# Editing an antibody against a bacterial DRTGG domain

The binder covered a surface of a bacterial DRTGG domain-containing protein formed by helices near either end of the sequence, adjoining loops and a little strand. This surface mixed exposed hydrocarbon with charged and amide side chains. The binder was an antibody Fv of 221 residues. All structures and binding effects here were computed, and experiments would be needed to confirm them.

Target sequence: MKLSEIIDLTNAKVVAGDAEKDRELLRAFSSDLMSDVLTLDTEHILLITGLTNLQIVRTAEMADIEVVLLARNKTATPEMIELANETGLVLLETPFSIYRASGLLFQNGLDPVY

Starting antibody: VH: QVQLQQSDAELVKPGASVKISCKASGYDINYILMHWVKQKPEQGLEWIGYIIINSGNTKYNEKFKGKATLTADKSSSTAYMQLNSLTSEDSAVYFCKMGLFGYWGQGTTLTVSS VL: DIVMTQSQKFMSTSLGNRVSVTCKASQNAGDKLAWFQQKPGQSPKTLIYSASNRASGVPDRFTGSGSGTDFTLTINNVQSEDLAEYFCQQTFDYPRTFGGGTKLEIK

Predicted starting complex, target first:
């Protein structure tokens, strides 16, 4: 699924990173537990989370995750945005719940990791 | 349950235009990739493009740019495909389709005859 | 464009047999491969998505396998209602492209 399609389907806003490069995401993972994210070994993962802290950005860097979608109308902090831009992370915000965003993306063909 | 209901069969003259509708019903139906597919006997299936009903954003197969125009009305959850400058080569069954799981409309038969 | 090739246009078998329908991509399609069944006069029906996942309501005698460029739909214990045409579609890249189809006949 193209990044532009993900943004459209989740009514998302880009708050950090280069979204003009319409990259491909192959799978999605929805979790607020960052220790589970670090166990993922699949490339081109969209991370969907309701957390808004620097650990999300650091975890994404460690797991080679290129795109994070912040759910539940959460807003990235200025510190998150600055670090995301430094690490090359695309950071998105959606008004949708984790469940709604995940369901819409899965229904439209973005597979889960497991 | 998602259901896709297409407009009735059309018999038209060469050079005319036609507008085929696909009404979607179900949960979150405005946030889907509504695909359009052409089926000719002996020539198989061709992907025409998609529209996202909520945004009106489209993607086209290059073969159908200028032939097909995809539009939507999100208040009625209806996607439309207009086919212009009709020739006998446009005689086919046209399907709307959504999702990975294969929700297909019933098909709309277009016959272009002089 | 990724060209999808189904090398056998027609296949014939008997009830209870196993058949394999093949689909080859001209370039890597990962696991983004769907299989459809189309009975005469009907809309296509999704059998398999993402190369190996059965769609809801599809009997377990239908199995999908493969990745990259080589994909197979296997029908075990063929039933009379399996008389249909079978298409593959890649969903890896745009434009989405279909195989030419394989018509299954039951003796």
């Amino acid at each position: 699924m193209k990044l532009s399609e993900i943004i459209d389907l989740t009514n998302a806003k880009v708050v950090a990173g280069d979204a003009e490069k319409d990259r491909e995401l192959l799978r999605a993972f929805s979790s607020d537990l960052m220790s589970d994210v670090l166990t993922l070994d699949t490339e081109h993962i969209l991370l969907i989370t309701g957390l808004t802290n620097l650990q999300i950005v650091r975890t994404a860097e460690m797991a080679d995750i290129e795109v994070v979608l912040l759910a539940r109308n959460k807003t990235a902090t200025p510190e998150m945005i600055e670090l995301a831009n430094e690490t090359g992370l695309v950071l998105l915000e959606t008004p949708f719940s984790i469940y709604r965003a995940s369901g819409l993306l899965f229904q439209n063909g973005l597979d889960p990791v497991y | 349950q998602v259901q896709l209901q297409q407009s009735d069969a059309e018999l038209v003259k060469p050079g005319a235009s036609v507008k085929i509708s696909c009404k979607a019903s179900g949960y979150d139906i405005n946030y889907i990739l509504m695909h359009w597919v052409k089926q000719k006997p002996e020539q198989g299936l061709e992907w025409i493009g998609y529209i996202i009903i909520n945004s009106g954003n489209t993607k086209y197969n290059e073969k159908f740019k200028g032939k097909a125009t995809l539009t939507a009305d999100k208040s009625s959850s209806t996607a439309y495909m207009q086919l212009n400058s009709l020739t006998s080569e446009d005689s086919a069954v046209y399907f709307c389709k959504m999702g990975l799981f294969g929700y297909w409309g019933q098909g709309t038969t277009l016959t272009v005859s002089s | 464009d990724i060209v999808m090739t189904q090398s056998q246009k027609f296949m014939s078998t008997s009830l209870g047999n196993r058949v394999s329908v093949t689909c080859k991509a001209s370039q890597n399609a990962g696991d983004k491969l769907a299989w459809f069944q189309q009975k005469p006069g009907q809309s296509p029906k999704t059998l398999i998505y993402s190369a190996s996942n059965r769609a809801s309501g599809v009997p377990d005698r239908f199995t999908g396998s493969g990745s990259g460029t080589d994909f197979t739909l296997t029908i075990n214990n063929v039933q009379s209602e399996d008389l249909a045409e079978y298409f593959c579609q890649q969903t890896f890249d745009y434009p989405r492209t279909f195989g030419g189809g394989t018509k299954l006949e039951i003796k």

H: and L: mark the antibody's heavy and light chains, each numbered sequentially; unprefixed residues belong to the target. Each candidate was compared with the parent, the best design up to that point.

## H:L33R and L:F92I

With H:L33R and L:F92I, the candidate ranked far worse. In CDR-H1, H:Leu33 had packed against Asn108 and made a backbone hydrogen bond to it, while L:Phe92 in CDR-L3 only grazed Glu24. The candidate could not be placed reliably on the target, leaving the cause open.

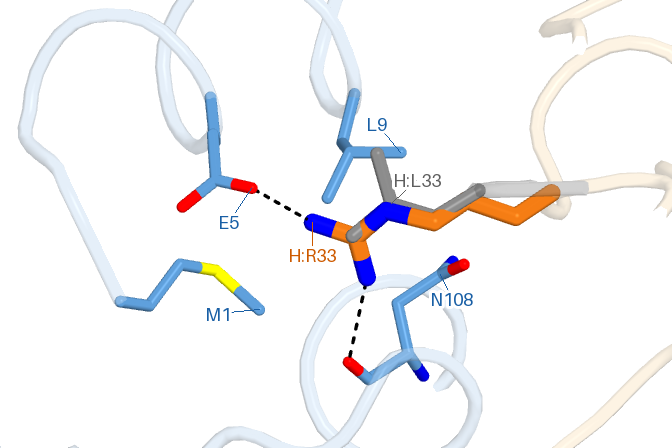
H:L33R near Glu5, Leu9 and Asn108, with the old side chain gray, the new one orange and target residues blue. Here and below, any dashes link polar atoms that lie close in one sampled model; the discussion ignores those that don't recur across predictions.

## H:Y31F and H:I32L

H:Y31F and H:I32L raised predicted affinity, and both were carried forward. H:Phe31 kept the tyrosine's packing on Leu9, Phe96 and Leu104 and its backbone hydrogen bond to Asn108, and also reached Asn11. H:Ile32 had only brushed Leu9 and Asn108, whereas H:Leu32 rested against Gln107. Shedding a hydroxyl may have suited the oily patch, though either edit could explain the gain.

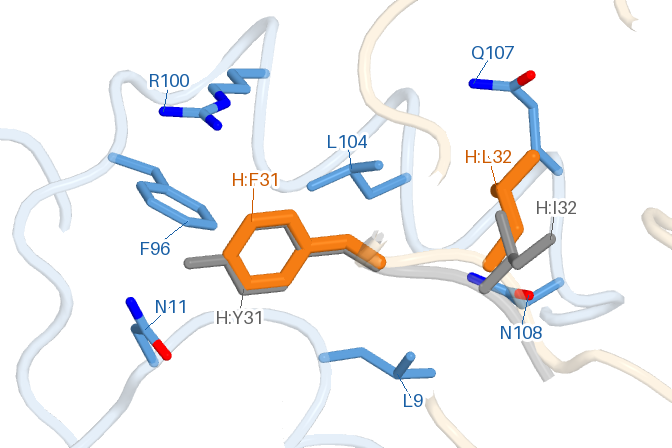
H:Y31F and H:I32L beside Leu9, Phe96, Leu104 and Gln107.

## H:I52V, H:K59H and L:S50N

Combining H:I52V, H:K59H and L:S50N gave a far worse ranking. In CDR-H2, H:Ile52 had packed on Asp8 and Leu9, and H:Lys59 had scarcely met Glu5; L:Ser50 in CDR-L2 had hydrogen-bonded to Asp111. Shorter valine might have weakened the packing, but no dependable pose emerged to show it.

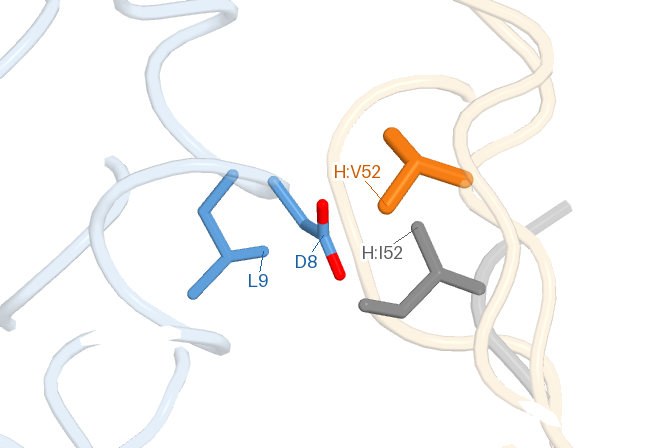
H:I52V next to Asp8 and Leu9.

## L:Y49R and L:S50N

The candidate with L:Y49R and L:S50N was expected to be a weaker binder. Framework residue L:Arg49 packed on Phe106, which the tyrosine had hardly reached. L:Asn50 still touched Asp111 but lacked the serine's hydrogen bond, and L:Lys32 lost its bond to the Gly109 backbone. The added packing apparently did not repay these losses.

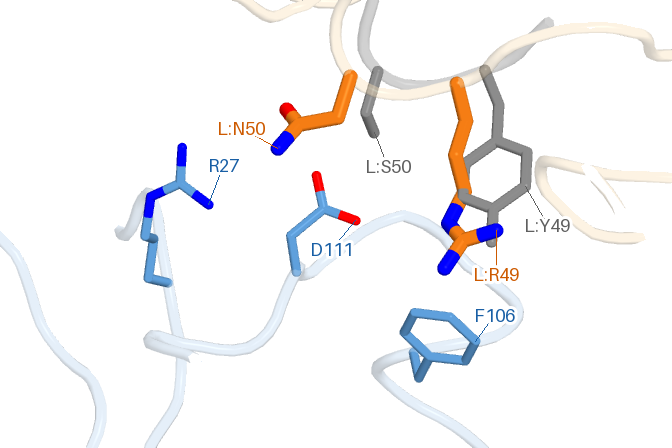
L:Y49R and L:S50N with Arg27, Phe106 and Asp111.

## H:N57M and H:F101L

After H:N57M and H:F101L, the modelled interface deteriorated. H:Met57 lay along Ser4, Glu5 and Asp8 but gave up the asparagine's hydrogen bond to Asp8. In CDR-H3, H:Phe101 had packed on Phe106, while the smaller leucine found no lasting contact. H:Phe31 also lost its Leu9 packing and Asn108 bond, so the damage extended beyond the edited sites.

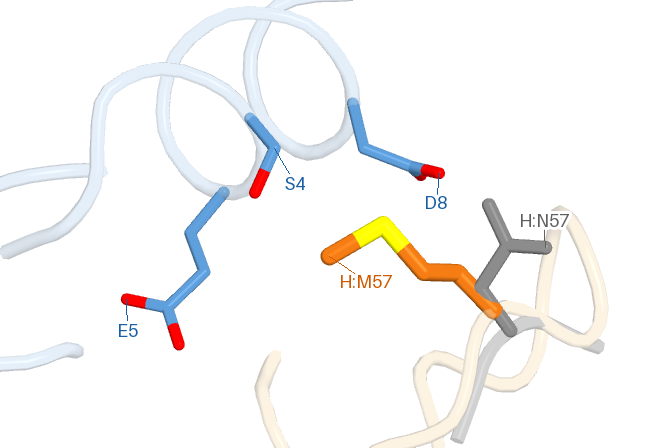
H:N57M alongside Ser4, Glu5 and Asp8.

## H:L33K and H:L100I

H:L33K with H:L100I lowered predicted affinity. H:Lys33 traded packing on Leu9 for a salt bridge to Glu5, but H:Tyr50 and L:Tyr94 stopped packing on that glutamate, and L:Tyr94 lost its hydrogen bond too. The new charge may have disturbed a residue that was already well partnered. H:Ile100 kept the backbone bond to Gln107 while exchanging Phe106 and Gly109 contacts for Asn108.

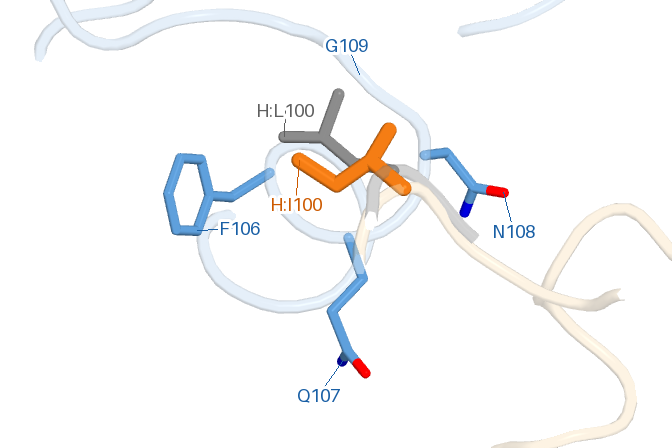
H:L100I among Phe106, Gln107, Asn108 and Gly109.

## H:D28G and H:L32D

On introducing H:D28G and H:L32D, predicted affinity fell sharply. Glycine, having no side chain, forfeited H:Asp28's salt bridge to Arg100 and packing on Leu104. H:Asp32 replaced packing with hydrogen bonds to Gln107 and Asn108, but the pose shifted, and the backbones of H:Phe31 and H:Leu33 let go of Asn108. New side-chain bonds seemed a poor substitute.

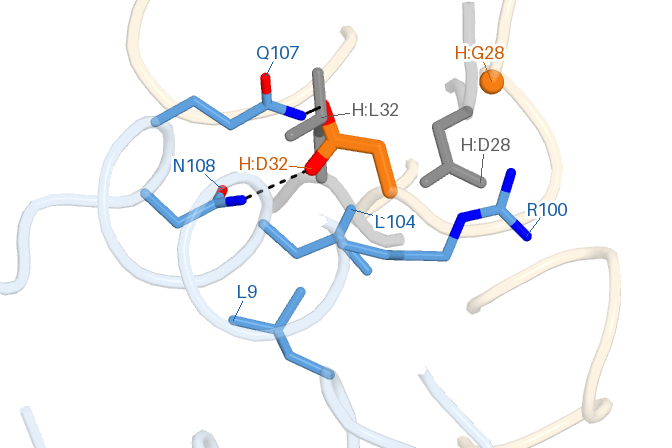
H:D28G and H:L32D near Arg100, Leu104, Gln107 and Asn108.

## H:F31Y and H:F101I

H:F31Y together with H:F101I ranked far worse. The restored tyrosine held Phe96, Leu104 and Asn108 but missed Leu9 and Asn11. H:Ile101 still touched Phe106, though a branched side chain offers less flat surface than a ring. Neighbouring H:Leu100 lost its Gln107 packing. These modest changes did not fully explain so large a drop.

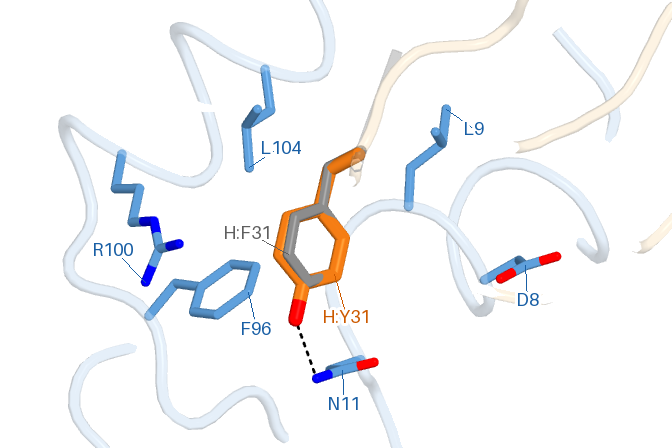
H:F31Y beside Leu9, Asn11, Phe96 and Leu104.

## H:I52L, H:L100I and L:F92L

With H:I52L, H:L100I and L:F92L, the modelled interface improved, and this candidate became the parent. H:Leu52 preserved the packing on Asp8 and Leu9, while nearby H:Asn54 gained a hydrogen bond to Asn11 and H:Asn57 settled against Asp8. H:Ile100 retained Gln107 and Gly109 but left Phe106, H:Phe31 left Leu9, and L:Leu92 stayed peripheral. A better-seated CDR-H2 was a plausible reason, although no edit was isolated.

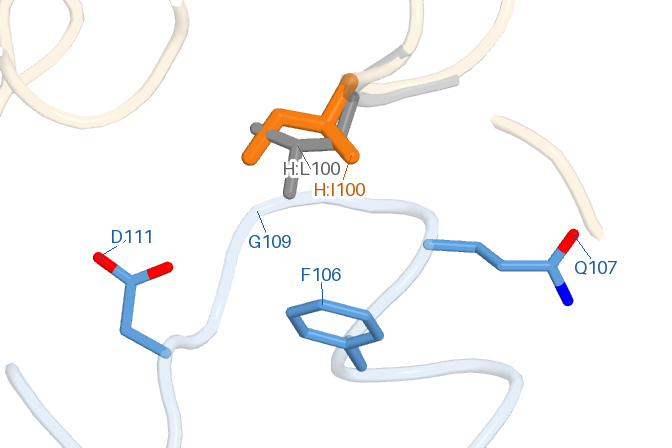
H:L100I with Phe106, Gln107 and Gly109.

## H:F31E and L:S50N

H:F31E and L:S50N produced a candidate expected to be a much weaker binder. The edits removed the ring covering Phe96 and Leu104 and the hydroxyl bonded to Asp111. No trustworthy pose was found, but burying a carboxylate against hydrocarbon is generally costly because it must shed water.

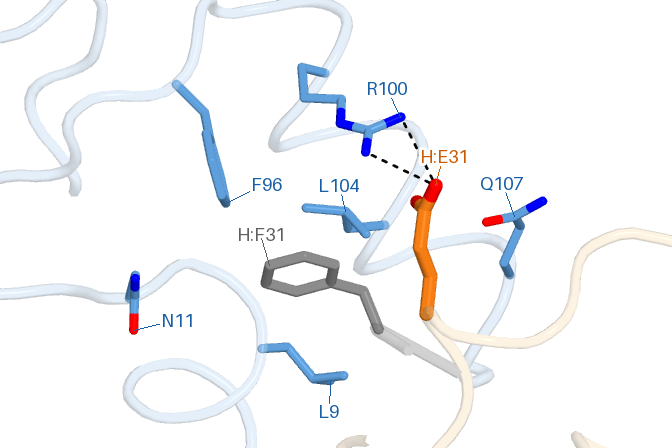
H:F31E near Leu9, Phe96 and Leu104.

## H:L52R and H:F101L

For H:L52R with H:F101L, predicted affinity decreased steeply. H:Leu52 had covered Asp8 and Leu9, and H:Phe101 had rested on Phe106 and Gln107. Arginine might seem a natural partner for Asp8, yet the binding pose became uncertain. Since H:F101L had appeared in an earlier decline, arginine could not take all the blame.

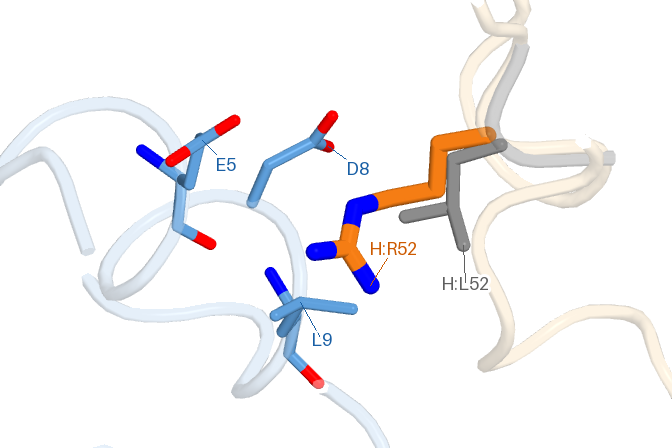
H:L52R laid onto the parent's pose, near Glu5, Asp8 and Leu9.

## H:Y50P and L:Y94V

Under H:Y50P and L:Y94V, the modelled interface deteriorated markedly. Both tyrosines had packed on Glu5 and hydrogen-bonded to it; neither replacement kept a stable target contact. Proline and valine lack the reach and the hydroxyl for that job, and proline may also have strained the backbone.

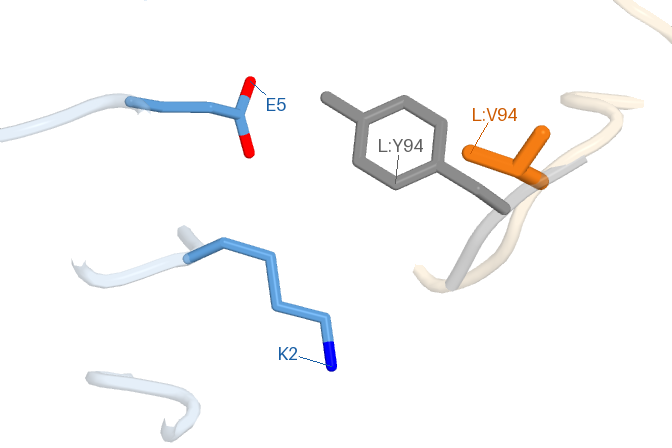
L:Y94V near Lys2 and Glu5.

## H:L32Q and H:L52H

The H:L32Q and H:L52H candidate ranked far worse. H:Gln32 swapped packing for hydrogen bonds to Gln107 and Asn108, and, as with aspartate there, H:Phe31 and H:Leu33 lost their backbone bonds to Asn108. This repetition suggested that a polar side chain competed with the backbone. H:His52 bonded to the Asp8 backbone but abandoned Leu9, and H:Tyr50 lost its bond to Glu5.

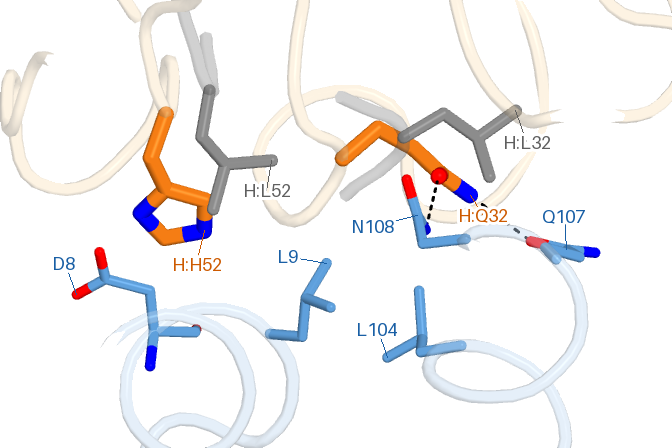
H:L32Q and H:L52H with Asp8, Leu9, Gln107 and Asn108.

## H:D28E, H:L33E and L:Y49S

H:D28E, H:L33E and L:Y49S caused a large fall in predicted affinity. The edits lengthened Arg100's salt-bridge partner, replaced a leucine packed on Leu9 and shrank a tyrosine that skimmed Phe106. Repulsion between H:Glu33 and Glu5 was conceivable, but the candidate's placement was too uncertain to tell.

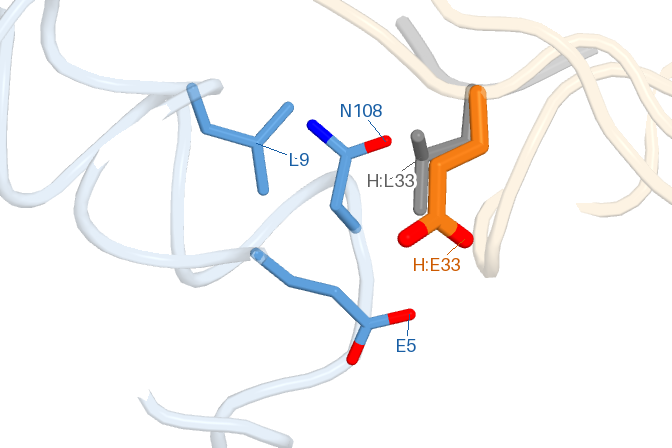
H:L33E superimposed on the parent's pose, near Glu5, Leu9 and Asn108.

## H:I29V and H:L33Y

With H:I29V and H:L33Y, predicted affinity increased, and both edits entered the parent. H:Tyr33 kept the leucine's Leu9 packing and backbone bond to Asn108, adding packing on Glu5 and a hydrogen bond to Asp8. An uncharged ring tipped with a hydroxyl plausibly suited this mixed surface. Neither residue at H:29 made steady target contact, so tyrosine was the likelier contributor, though it was not tested alone.

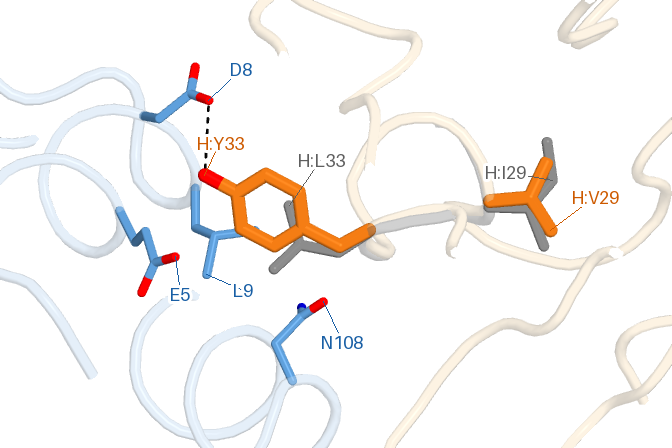
H:I29V and H:L33Y with Glu5, Asp8, Leu9 and Asn108.

## H:D28I and H:L52Q

H:D28I plus H:L52Q was expected to be a far weaker binder. H:Ile28 still packed on Leu104 but could not form the Arg100 salt bridge. H:Gln52, like histidine before it, bonded to the Asp8 backbone and left Leu9. The bonds from H:Asn54 to Asn11 and from H:Phe31 to Asn108 also disappeared, suggesting that both loops had loosened.

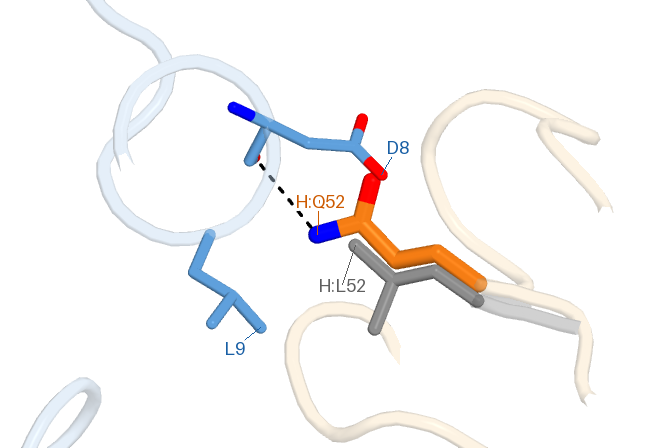
H:L52Q beside Asp8 and Leu9.

## The resulting design

The best design carried H:I29V, H:Y31F, H:I32L, H:L33Y, H:I52L, H:L100I and L:F92L. It ranked far better than the start, with a confidently predicted interface.

Final antibody: VH: QVQLQQSDAELVKPGASVKISCKASGYDVNFLYMHWVKQKPEQGLEWIGYILINSGNTKYNEKFKGKATLTADKSSSTAYMQLNSLTSEDSAVYFCKMGIFGYWGQGTTLTVSS VL: DIVMTQSQKFMSTSLGNRVSVTCKASQNAGDKLAWFQQKPGQSPKTLIYSASNRASGVPDRFTGSGSGTDFTLTINNVQSEDLAEYFCQQTLDYPRTFGGGTKLEIK

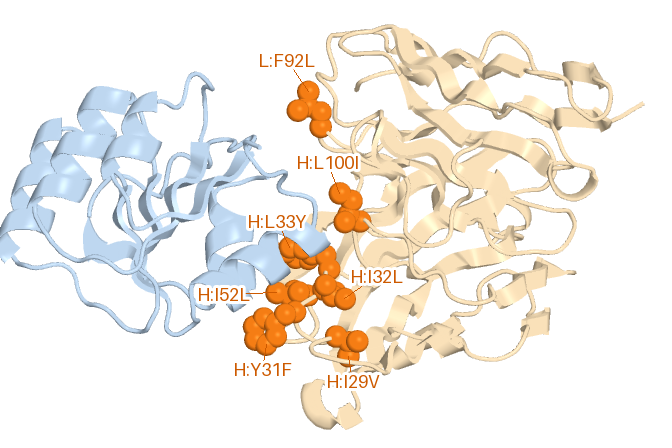
The whole final complex, with the target pale blue, the binder pale orange and side chains that differ from the start as orange spheres.

## What this target wants

Because edits came in groups, these preferences were inferred from patterns. Along the target's N-terminal helix, the predictions favored tyrosines at H:33, H:50 and L:94, combining packing with hydrogen bonds to Glu5 or Asp8. They favored leucine at H:52 over Leu9, surrounded by the small polar H:Asn54, H:Ser55 and H:Asn57 bonding to Asn11 or Asp8.

Along the C-terminal helix, they favored H:Asp28 opposite Arg100, phenylalanines at H:31 and H:101 against Phe96, Leu104 and Phe106, and aliphatic side chains at H:32 and H:100 against Gln107. Backbone bonds to Gln107 and Asn108 persisted in every improved design, as did L:Asp31 pairing with Arg27, and L:Lys32 and L:Ser50 with Asp111.

The predictions argued against charge at H:31 or H:33, polar residues at H:32 or H:52, shortening H:52, asparagine at L:50, and removing H:Asp28, the H:101 ring or the tyrosines around Glu5. New polar contacts were favored when the existing packing and backbone bonds largely survived alongside them.